A protein surface that mixes oily side chains, charges and backbone polar groups poses a chemical problem: a binder must cover the greasy parts without stranding polar atoms away from water. Here that surface spans helices, strands and loops of an anti-anti-sigma factor from Nonomuraea pusilla, and the binder is a nanobody.

Target sequence: MTAAGAGRRGAPAGTAPSCHLLHADDLVRVTCTRGSGPSVVRLAGEVDASNAAEVGRALARARQIDELIVLDAAGLAFVDVAGVRTLARFCREGWTRLDNVPPRMMRLLRVLNWPLV

Starting nanobody: QVQLVESGGGLVQAGDSLRLSCAASGRTEDLPALGWFRQALGKEREFVAVIFRNGDYTYYTDSVKGRFTISRDNAKNTVYLQMNSLKPEDTAVYYCARALLIINSGGGIRVNFDYWGQGTQVTVSS

Here is the predicted structure of the unmutated complex.
């Protein structure tokens, strides 16, 4: 009901509504979009040992204890073990759903003893 | 620590209903999401349903949508799985579990369950 449905809508593309930049570096952009549903945090680019700590701090700033946060990884072009550990720690600290997880991240989750059912 | 205790399983006939209960105790603030997975004899574990503590977010595996409903009573720290129109293929041990990670990617919902109870047997005869 959201993208084209009833109720409150997410932001129209051309007017990037309640989108907030949480972090940007040479490798990654981290943005948060607020709307009628859960807050969506988007990762676009690469997360590795060089920037994982900064990404972790940006995710911590976005945390809202009483709501589900959707972490959207569609734009995540690369992630290594340090990046996956940082993202997993964020998920353990609160209510998170991961959307659009790339195959590399799925494999690393299994290697790091995060079996999926 | 958190303890999860399932109850409500049993032997029923196809078409019947059962309601499973999962009583949570201990540090229940560490349970942002609870759910159910099942394992039939000789089969892999299968995600069934998960619910977030705030109650408005629920997720189901495709084979149970429309037949099973997950709900919670936060005052009692209890999660329920109402199972209607049961089929023989629903026969399994059902485990209540803490869900840490819910992945909604192409191909369906997948869940990391990192802690679970002892399980309750559901057997559906044809």
């Amino acid at each position: 009901m959201t993208a084209a449905g009833a109720g409150r809508r997410g932001a129209p593309a051309g007017t990037a509504p309640s989108c907030h930049l949480l972090h940007a570096d040479d490798l990654v952009r981290v943005t948060c979009t607020r709307g009628s549903g859960p807050s969506v945090v988007r990762l676009a680019g690469e997360v590795d040992a060089s920037n994982a700590a900064e990404v972790g701090r940006a995710l911590a700033r976005a945390r809202q204890i009483d709501e589900l946060i959707v972490l959207d990884a569609a734009g995540l072009a690369f992630v290594d073990v340090a990046g996956v550990r940082t993202l997993a720690r964020f998920c353990r600290e609160g209510w998170t759903r991961l959307d659009n997880v790339p195959p590399r991240m799925m494999r690393l989750l299994r290697v790091l003893n995060w079996p999926l059912v | 620590q958190v303890q999860l205790v399932e109850s409500g399983g049993g032997l029923v006939q196809a078409g019947d209903s059962l309601r499973l209960s999962c009583a949570a105790s201990g540090r229940t603030e560490d349970l942002p999401a609870l759910g159910w997975f099942r394992q039939a004899l000789g089969k892999e574990r299968e995600f069934v349903a998960v619910i977030f503590r705030n109650g408005d977010y629920t997720y189901y595996t495709d084979s149970v949508k429309g037949r099973f409903t997950i709900s919670r009573d936060n005052a009692k720290n209890t999660v329920y799985l109402q199972m209607n129109s049961l089929k023989p293929e629903d026969t399994a041990v059902y485990y209540c579990a803490r869900a840490l990670l819910i992945i909604n990617s192409g191909g369906g919902i997948r869940v990391n369950f990192d802690y679970w109870g002892q399980g309750t047997q559901v057997t559906v005869s044809s």

All structures and outcomes here are computed, and none has been tested experimentally. Numbering runs sequentially along each chain, without an antibody scheme. Residues belong to the binder unless marked as the target's. Each design is built on and compared with the working design, the best so far, which only an improvement replaces.

Q: Before I order P32→N with S105→L, is the pair predicted to hurt binding?

A: No, it is essentially neutral. In CDR1, N32 keeps proline's contact and hydrogen bonding with target W95. In CDR3, L105 exchanges serine's hydrogen bonds to the backbone of target N100 and V101 for contact with target M106, perhaps an even trade.

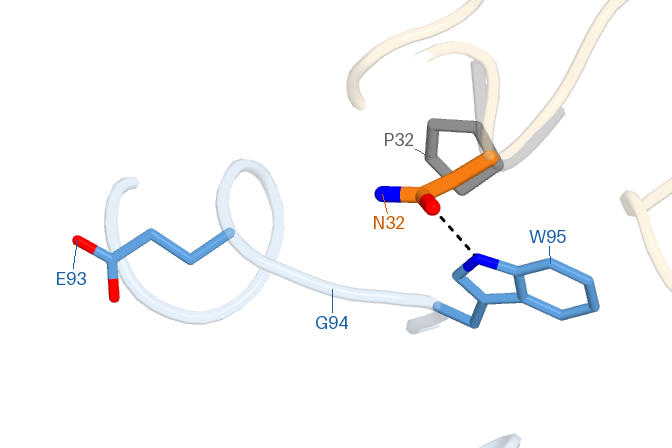
P32→N near target E93, G94 and W95, with the old side chain gray, the new one orange and target residues blue. The close-ups each come from a single predicted structure, whose polar contacts are dashed; a bond that most other predictions lack is treated as absent in the text.

Q: Is Y57→G with S105→H expected to keep, gain or lose binding?

A: It is likely to lose binding. Glycine gives up the CDR2 tyrosine's contacts with target P38 and L68, while H105 loses serine's hydrogen bonds and only grazes target M106. Either loss could be responsible.

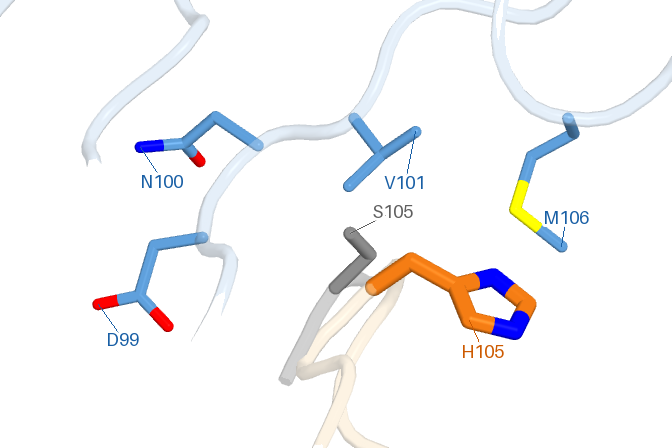
S105→H near target D99, N100, V101 and M106.

Q: Does L101→H with N104→E make a stronger or weaker predicted binder?

A: A far weaker one, with no reliable placement. In CDR3, L101 sits among target C91, L98, L109 and W114, while N104 pairs backbones with target L98. A polar ring plausibly suits that oily pocket poorly, though glutamate may contribute.

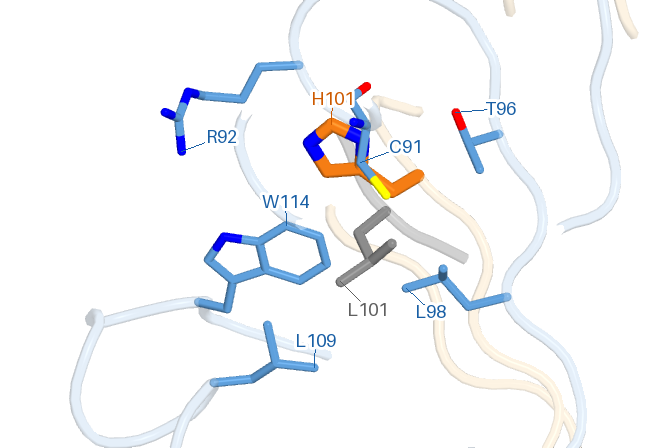
L101→H near target C91, L98, L109 and W114.

Q: What happens to predicted binding with P32→K and N112→D?

A: It deteriorates. K32 still touches target W95 but loses the backbone hydrogen bond. In CDR3, D112 gains a salt bridge to target R92 while giving up target W114 and a hydrogen bond to target P115. The charge pair apparently cannot cover the losses.

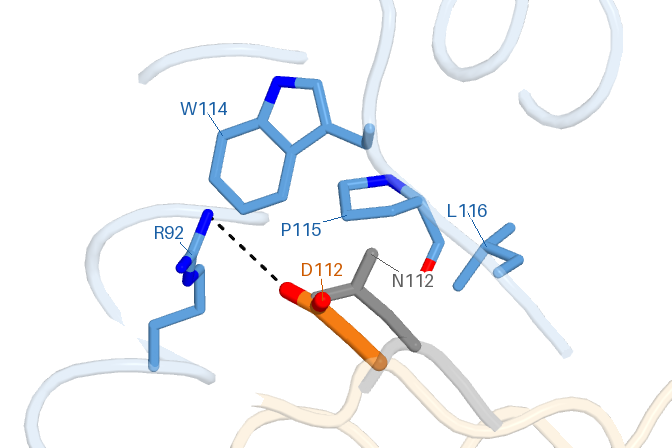
N112→D near target R92, W114 and P115.

Q: How does N54→D with L101→R compare with the working design?

A: It is predicted to underperform badly, and its position is uncertain. N54 in CDR2 originally touches target W95. Burying arginine's charge in the L101 pocket is a likely cost, though neither mutation is tested alone.

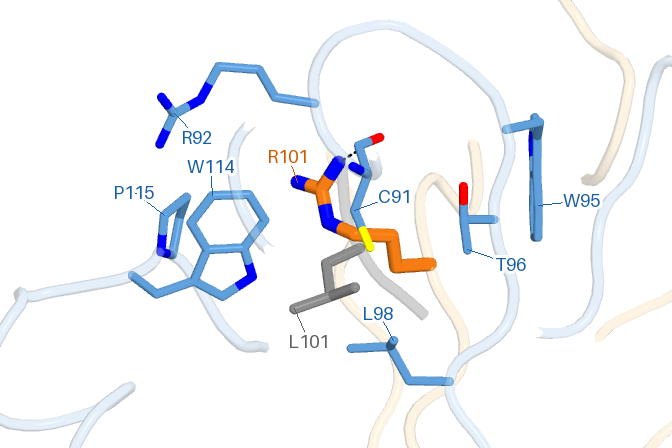
L101→R near target C91, L98 and W114.

Q: Would skipping D56→G with R110→L mean missing a better binder?

A: No, predicted binding declines. Position 56 in CDR2 has no lasting contact either way. In CDR3, L110 retains contact with target L116 and removes a close approach to the target's own R110. Relieving like charges should help, so the contacts leave this unexplained.

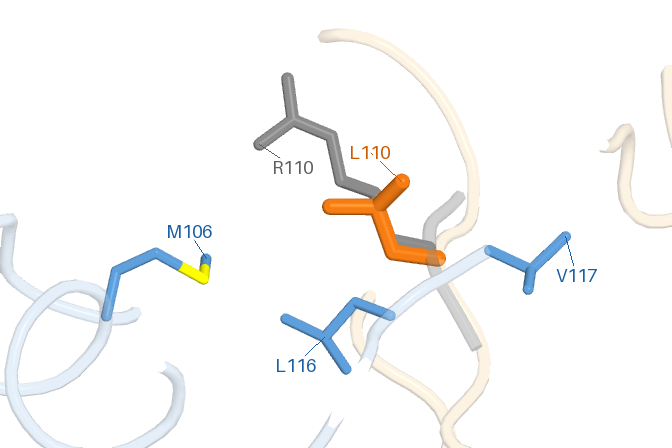
R110→L near target M106, L116 and V117.

Q: Should I expect S105→R with N112→Y to hurt binding?

A: Yes, predicted binding suffers. R105 trades serine's hydrogen bonds for contact with target M106. Y112 keeps target W114 and hydrogen-bonds to target R92, but loses its bond to the backbone of target P115. L101 also leaves target L109, suggesting a less snug loop.

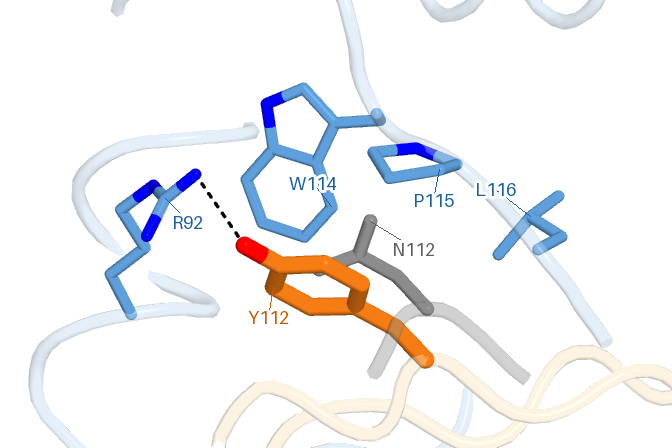
N112→Y near target R92, W114 and P115.

Q: Will N104→T with S105→Y likely keep, gain or lose binding?

A: It is likely to keep it. T104 leaves target R97 but retains backbone pairing with target L98 and adds hydrogen bonds to target D99, N100 and V101. These may offset the bonds lost as Y105 settles against target M106.

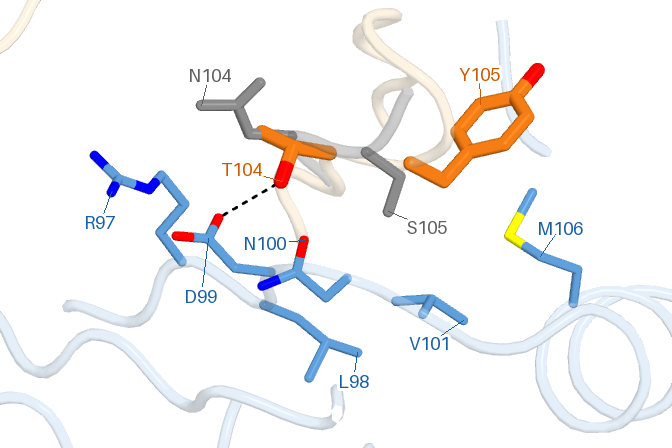
N104→T and S105→Y near target R97 through V101 and M106.

Q: Is A33→K with F52→S predicted to bind more strongly or more weakly?

A: More strongly, and it becomes the working design. Where alanine made no lasting contact, K33 in CDR1 lies against target W95 and hydrogen-bonds to the backbone of target C91 and G94. In CDR2, S52 loses target L68 but keeps target W95. The binder shifts, bringing Y57, Y59 and I102 onto that tryptophan, perhaps using room that phenylalanine vacates.

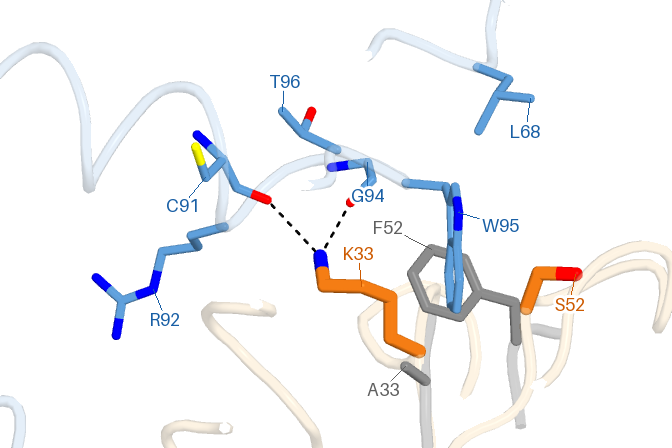
A33→K and F52→S near target L68, C91, G94 and W95.

Q: What do P32→V and N112→T do to predicted binding?

A: It improves, and both carry forward. Proline now rests on target G94, whereas V32 merely brushes target R92 through G94. T112 keeps target W114 and swaps the hydrogen bond to target P115 for contact with target L116. Its methyl group may suit these oily neighbours, though credit belongs to the pair.

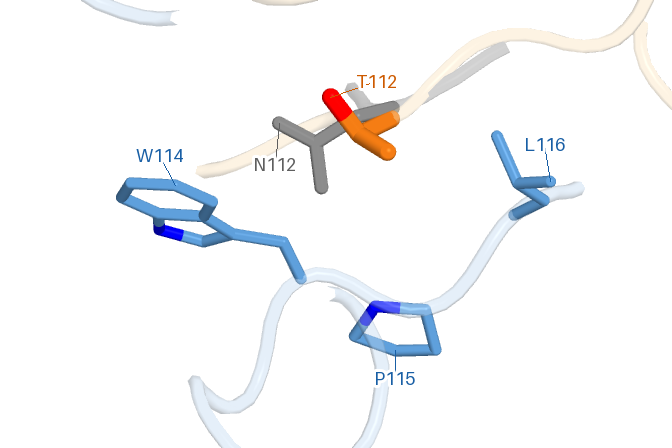
N112→T near target W114, P115 and L116.

Q: How does I102→K with T112→L measure up?

A: It is predicted to fall far short, with no dependable binding geometry. I102 in CDR3 touches target W95 and R97 and pairs backbones with target L98. Lysine might repel that arginine, and leucine might crowd threonine's space.

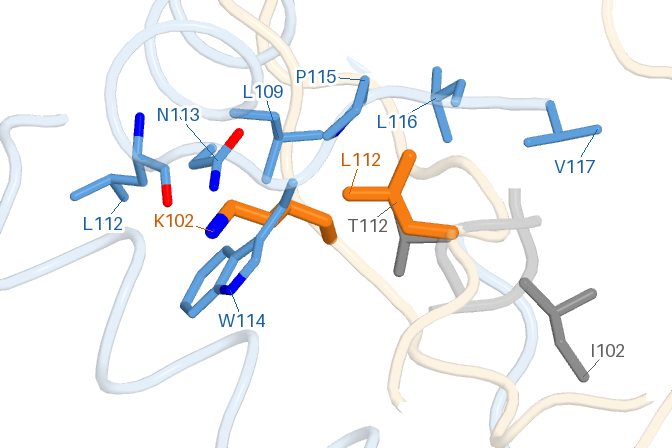
I102→K and T112→L, with the variant laid onto the earlier pose, showing target L109 and L112 through V117.

Q: Would leaving out T58→Q with V111→Q cost us a better binder?

A: No, predicted binding drops sharply and the placement is unreliable. T58 in CDR2 only skims target W95, while V111 in CDR3 pairs backbones with target V117. Valine favors an extended backbone, so glutamine may loosen that pairing.

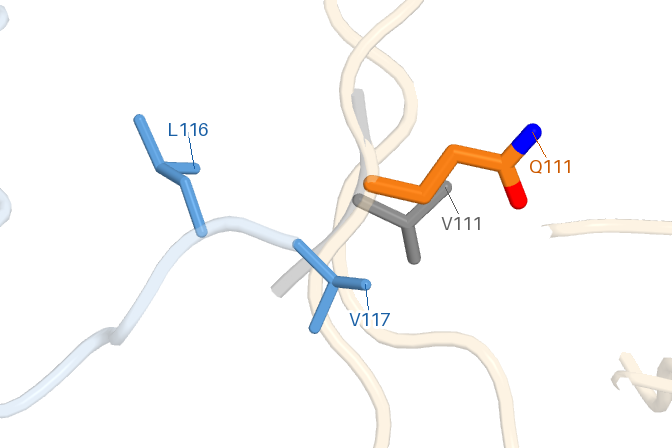
V111→Q near target L116 and V117.

Q: Before I order K33→Y with T58→F, is binding predicted to suffer?

A: Yes, severely. The binder shifts, and Y33 meets target V101 instead of target C91, G94 and W95. F58 finds no stable partner, while V50 and Y59 leave target W95. Losing lysine's anchoring is a plausible cause.

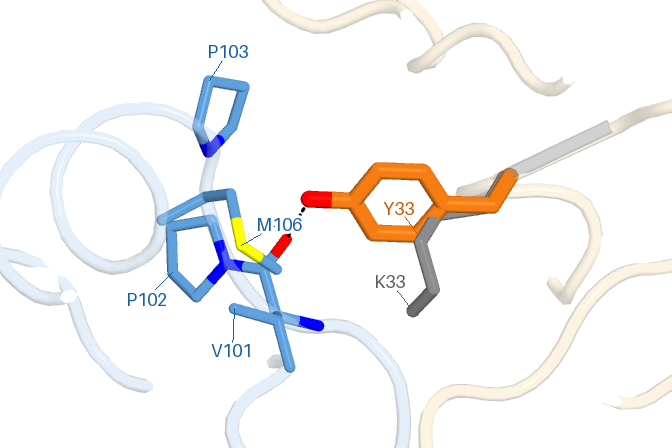
K33→Y, with the old binder laid onto the new pose, near target V101, P102, P103 and M106.

Q: Is V32→L with F113→I expected to keep, gain or lose binding?

A: It is expected to lose a great deal. L32 stays peripheral, like valine. At the end of CDR3, I113 hardly reaches target V117, which phenylalanine covered, and framework R45 loses that contact too. The aromatic ring may hold this patch together.

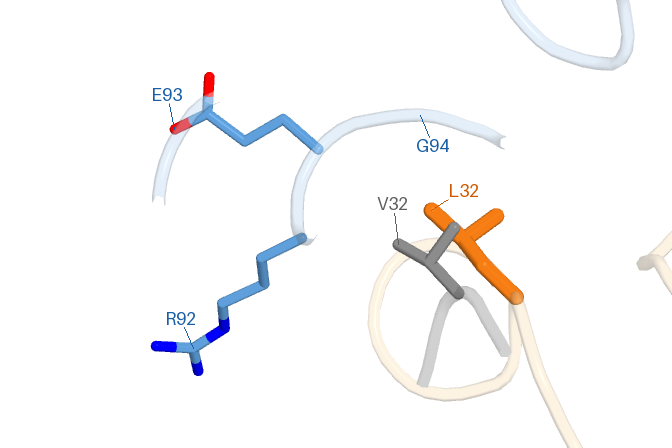
V32→L near target R92, E93 and G94.

Q: Is V32→A with K33→G a stronger or weaker predicted binder?

A: Much weaker. Both small residues only brush target W95, lysine's hydrogen bonds vanish, and L101 loses target A88 and L109. New CDR2 contacts with target E67 apparently cannot compensate, which again points to lysine as an anchor.

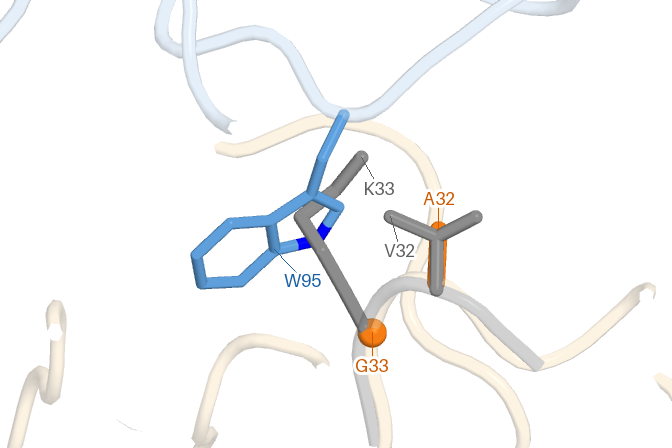
K33→G and V32→A, with the old binder laid onto the new pose, near target W95.

Q: What happens to predicted binding with Y59→W and I103→L?

A: It deteriorates greatly. In CDR2, W59 still touches target W95 and R97 but loses tyrosine's hydrogen bond to the arginine. In CDR3, L103 keeps target L98, V101 and L116 and adds target M106. The lost bond or altered branching may matter, but these modest changes scarcely explain so large a drop.

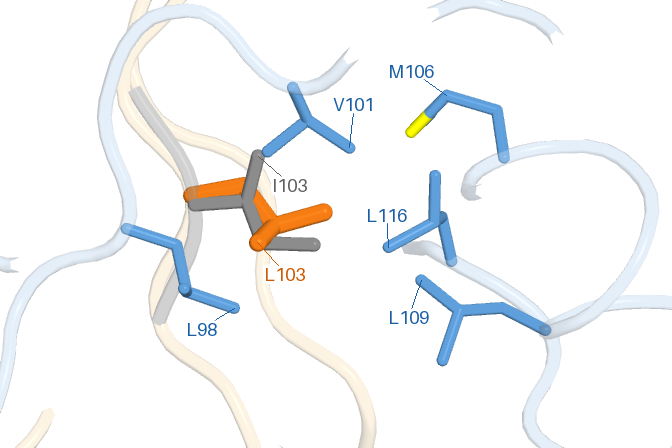
I103→L near target L98, V101, M106 and L116.

Q: How does Y57→L with S105→R compare with the working design?

A: It is predicted to outperform it, and both mutations are kept. L57 retains target E67 and W95 while releasing target L68. Serine has no lasting contact by this stage, whereas R105 reaches target M106, and N104 gains a hydrogen bond to target D99. S105→R also appears in an earlier, poorer design, so any benefit probably depends on context.

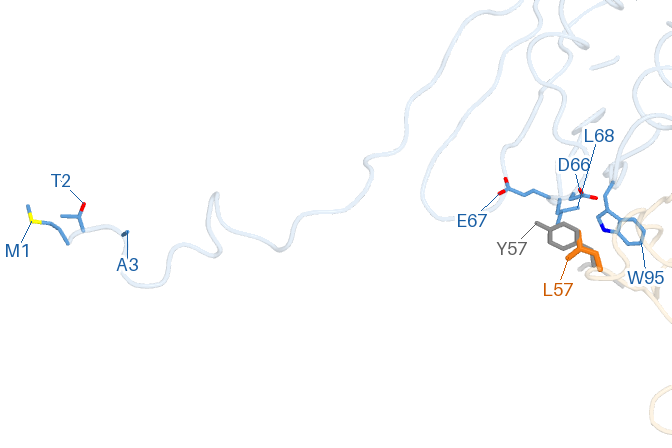
Y57→L near target D66, E67, L68 and W95.

This last design is the best overall, carrying P32→V, A33→K, F52→S, Y57→L, S105→R and N112→T. It has a confidently modelled interface and is predicted to bind far better than the start.

Final sequence: QVQLVESGGGLVQAGDSLRLSCAASGRTEDLVKLGWFRQALGKEREFVAVISRNGDLTYYTDSVKGRFTISRDNAKNTVYLQMNSLKPEDTAVYYCARALLIINRGGGIRVTFDYWGQGTQVTVSS

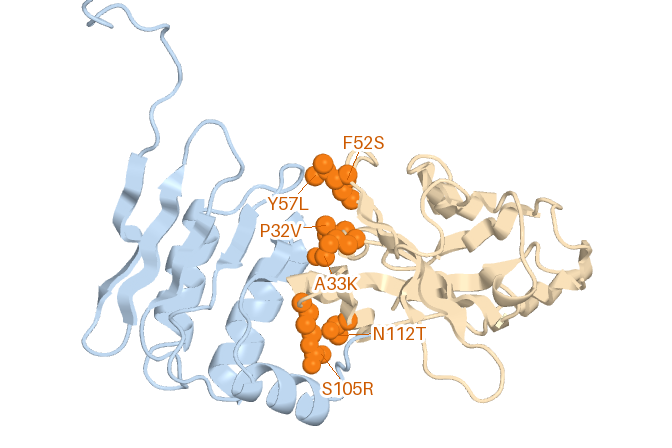
The final complex, with the target pale blue, the binder pale orange and side chains that differ from the start as orange spheres.

For this target, the predictions favor a hydrophobic CDR3 secured by backbone pairing. L101 and I103 cover the oily surface around target L98, I102 and N104 pair with its backbone, and V111 pairs with target V117. Aromatic F113 joins framework F37, R45 and F47 around that valine, and compact T112 meets target W114 and L116.

Around target W95, they favor a long hydrogen-bond donor at 33, a small residue at 52, leucine at 57 and a tyrosine at 59 that bonds to target R97. Position 105 accepts varied side chains that reach target M106.

Since every mutation comes with a partner, the cautions are inferences: avoid polar or charged residues at 101, 102 and 111, bulk at 112, and the loss of K33, Y59 or F113. An added salt bridge or a conservative-looking swap is no guarantee of better predicted binding.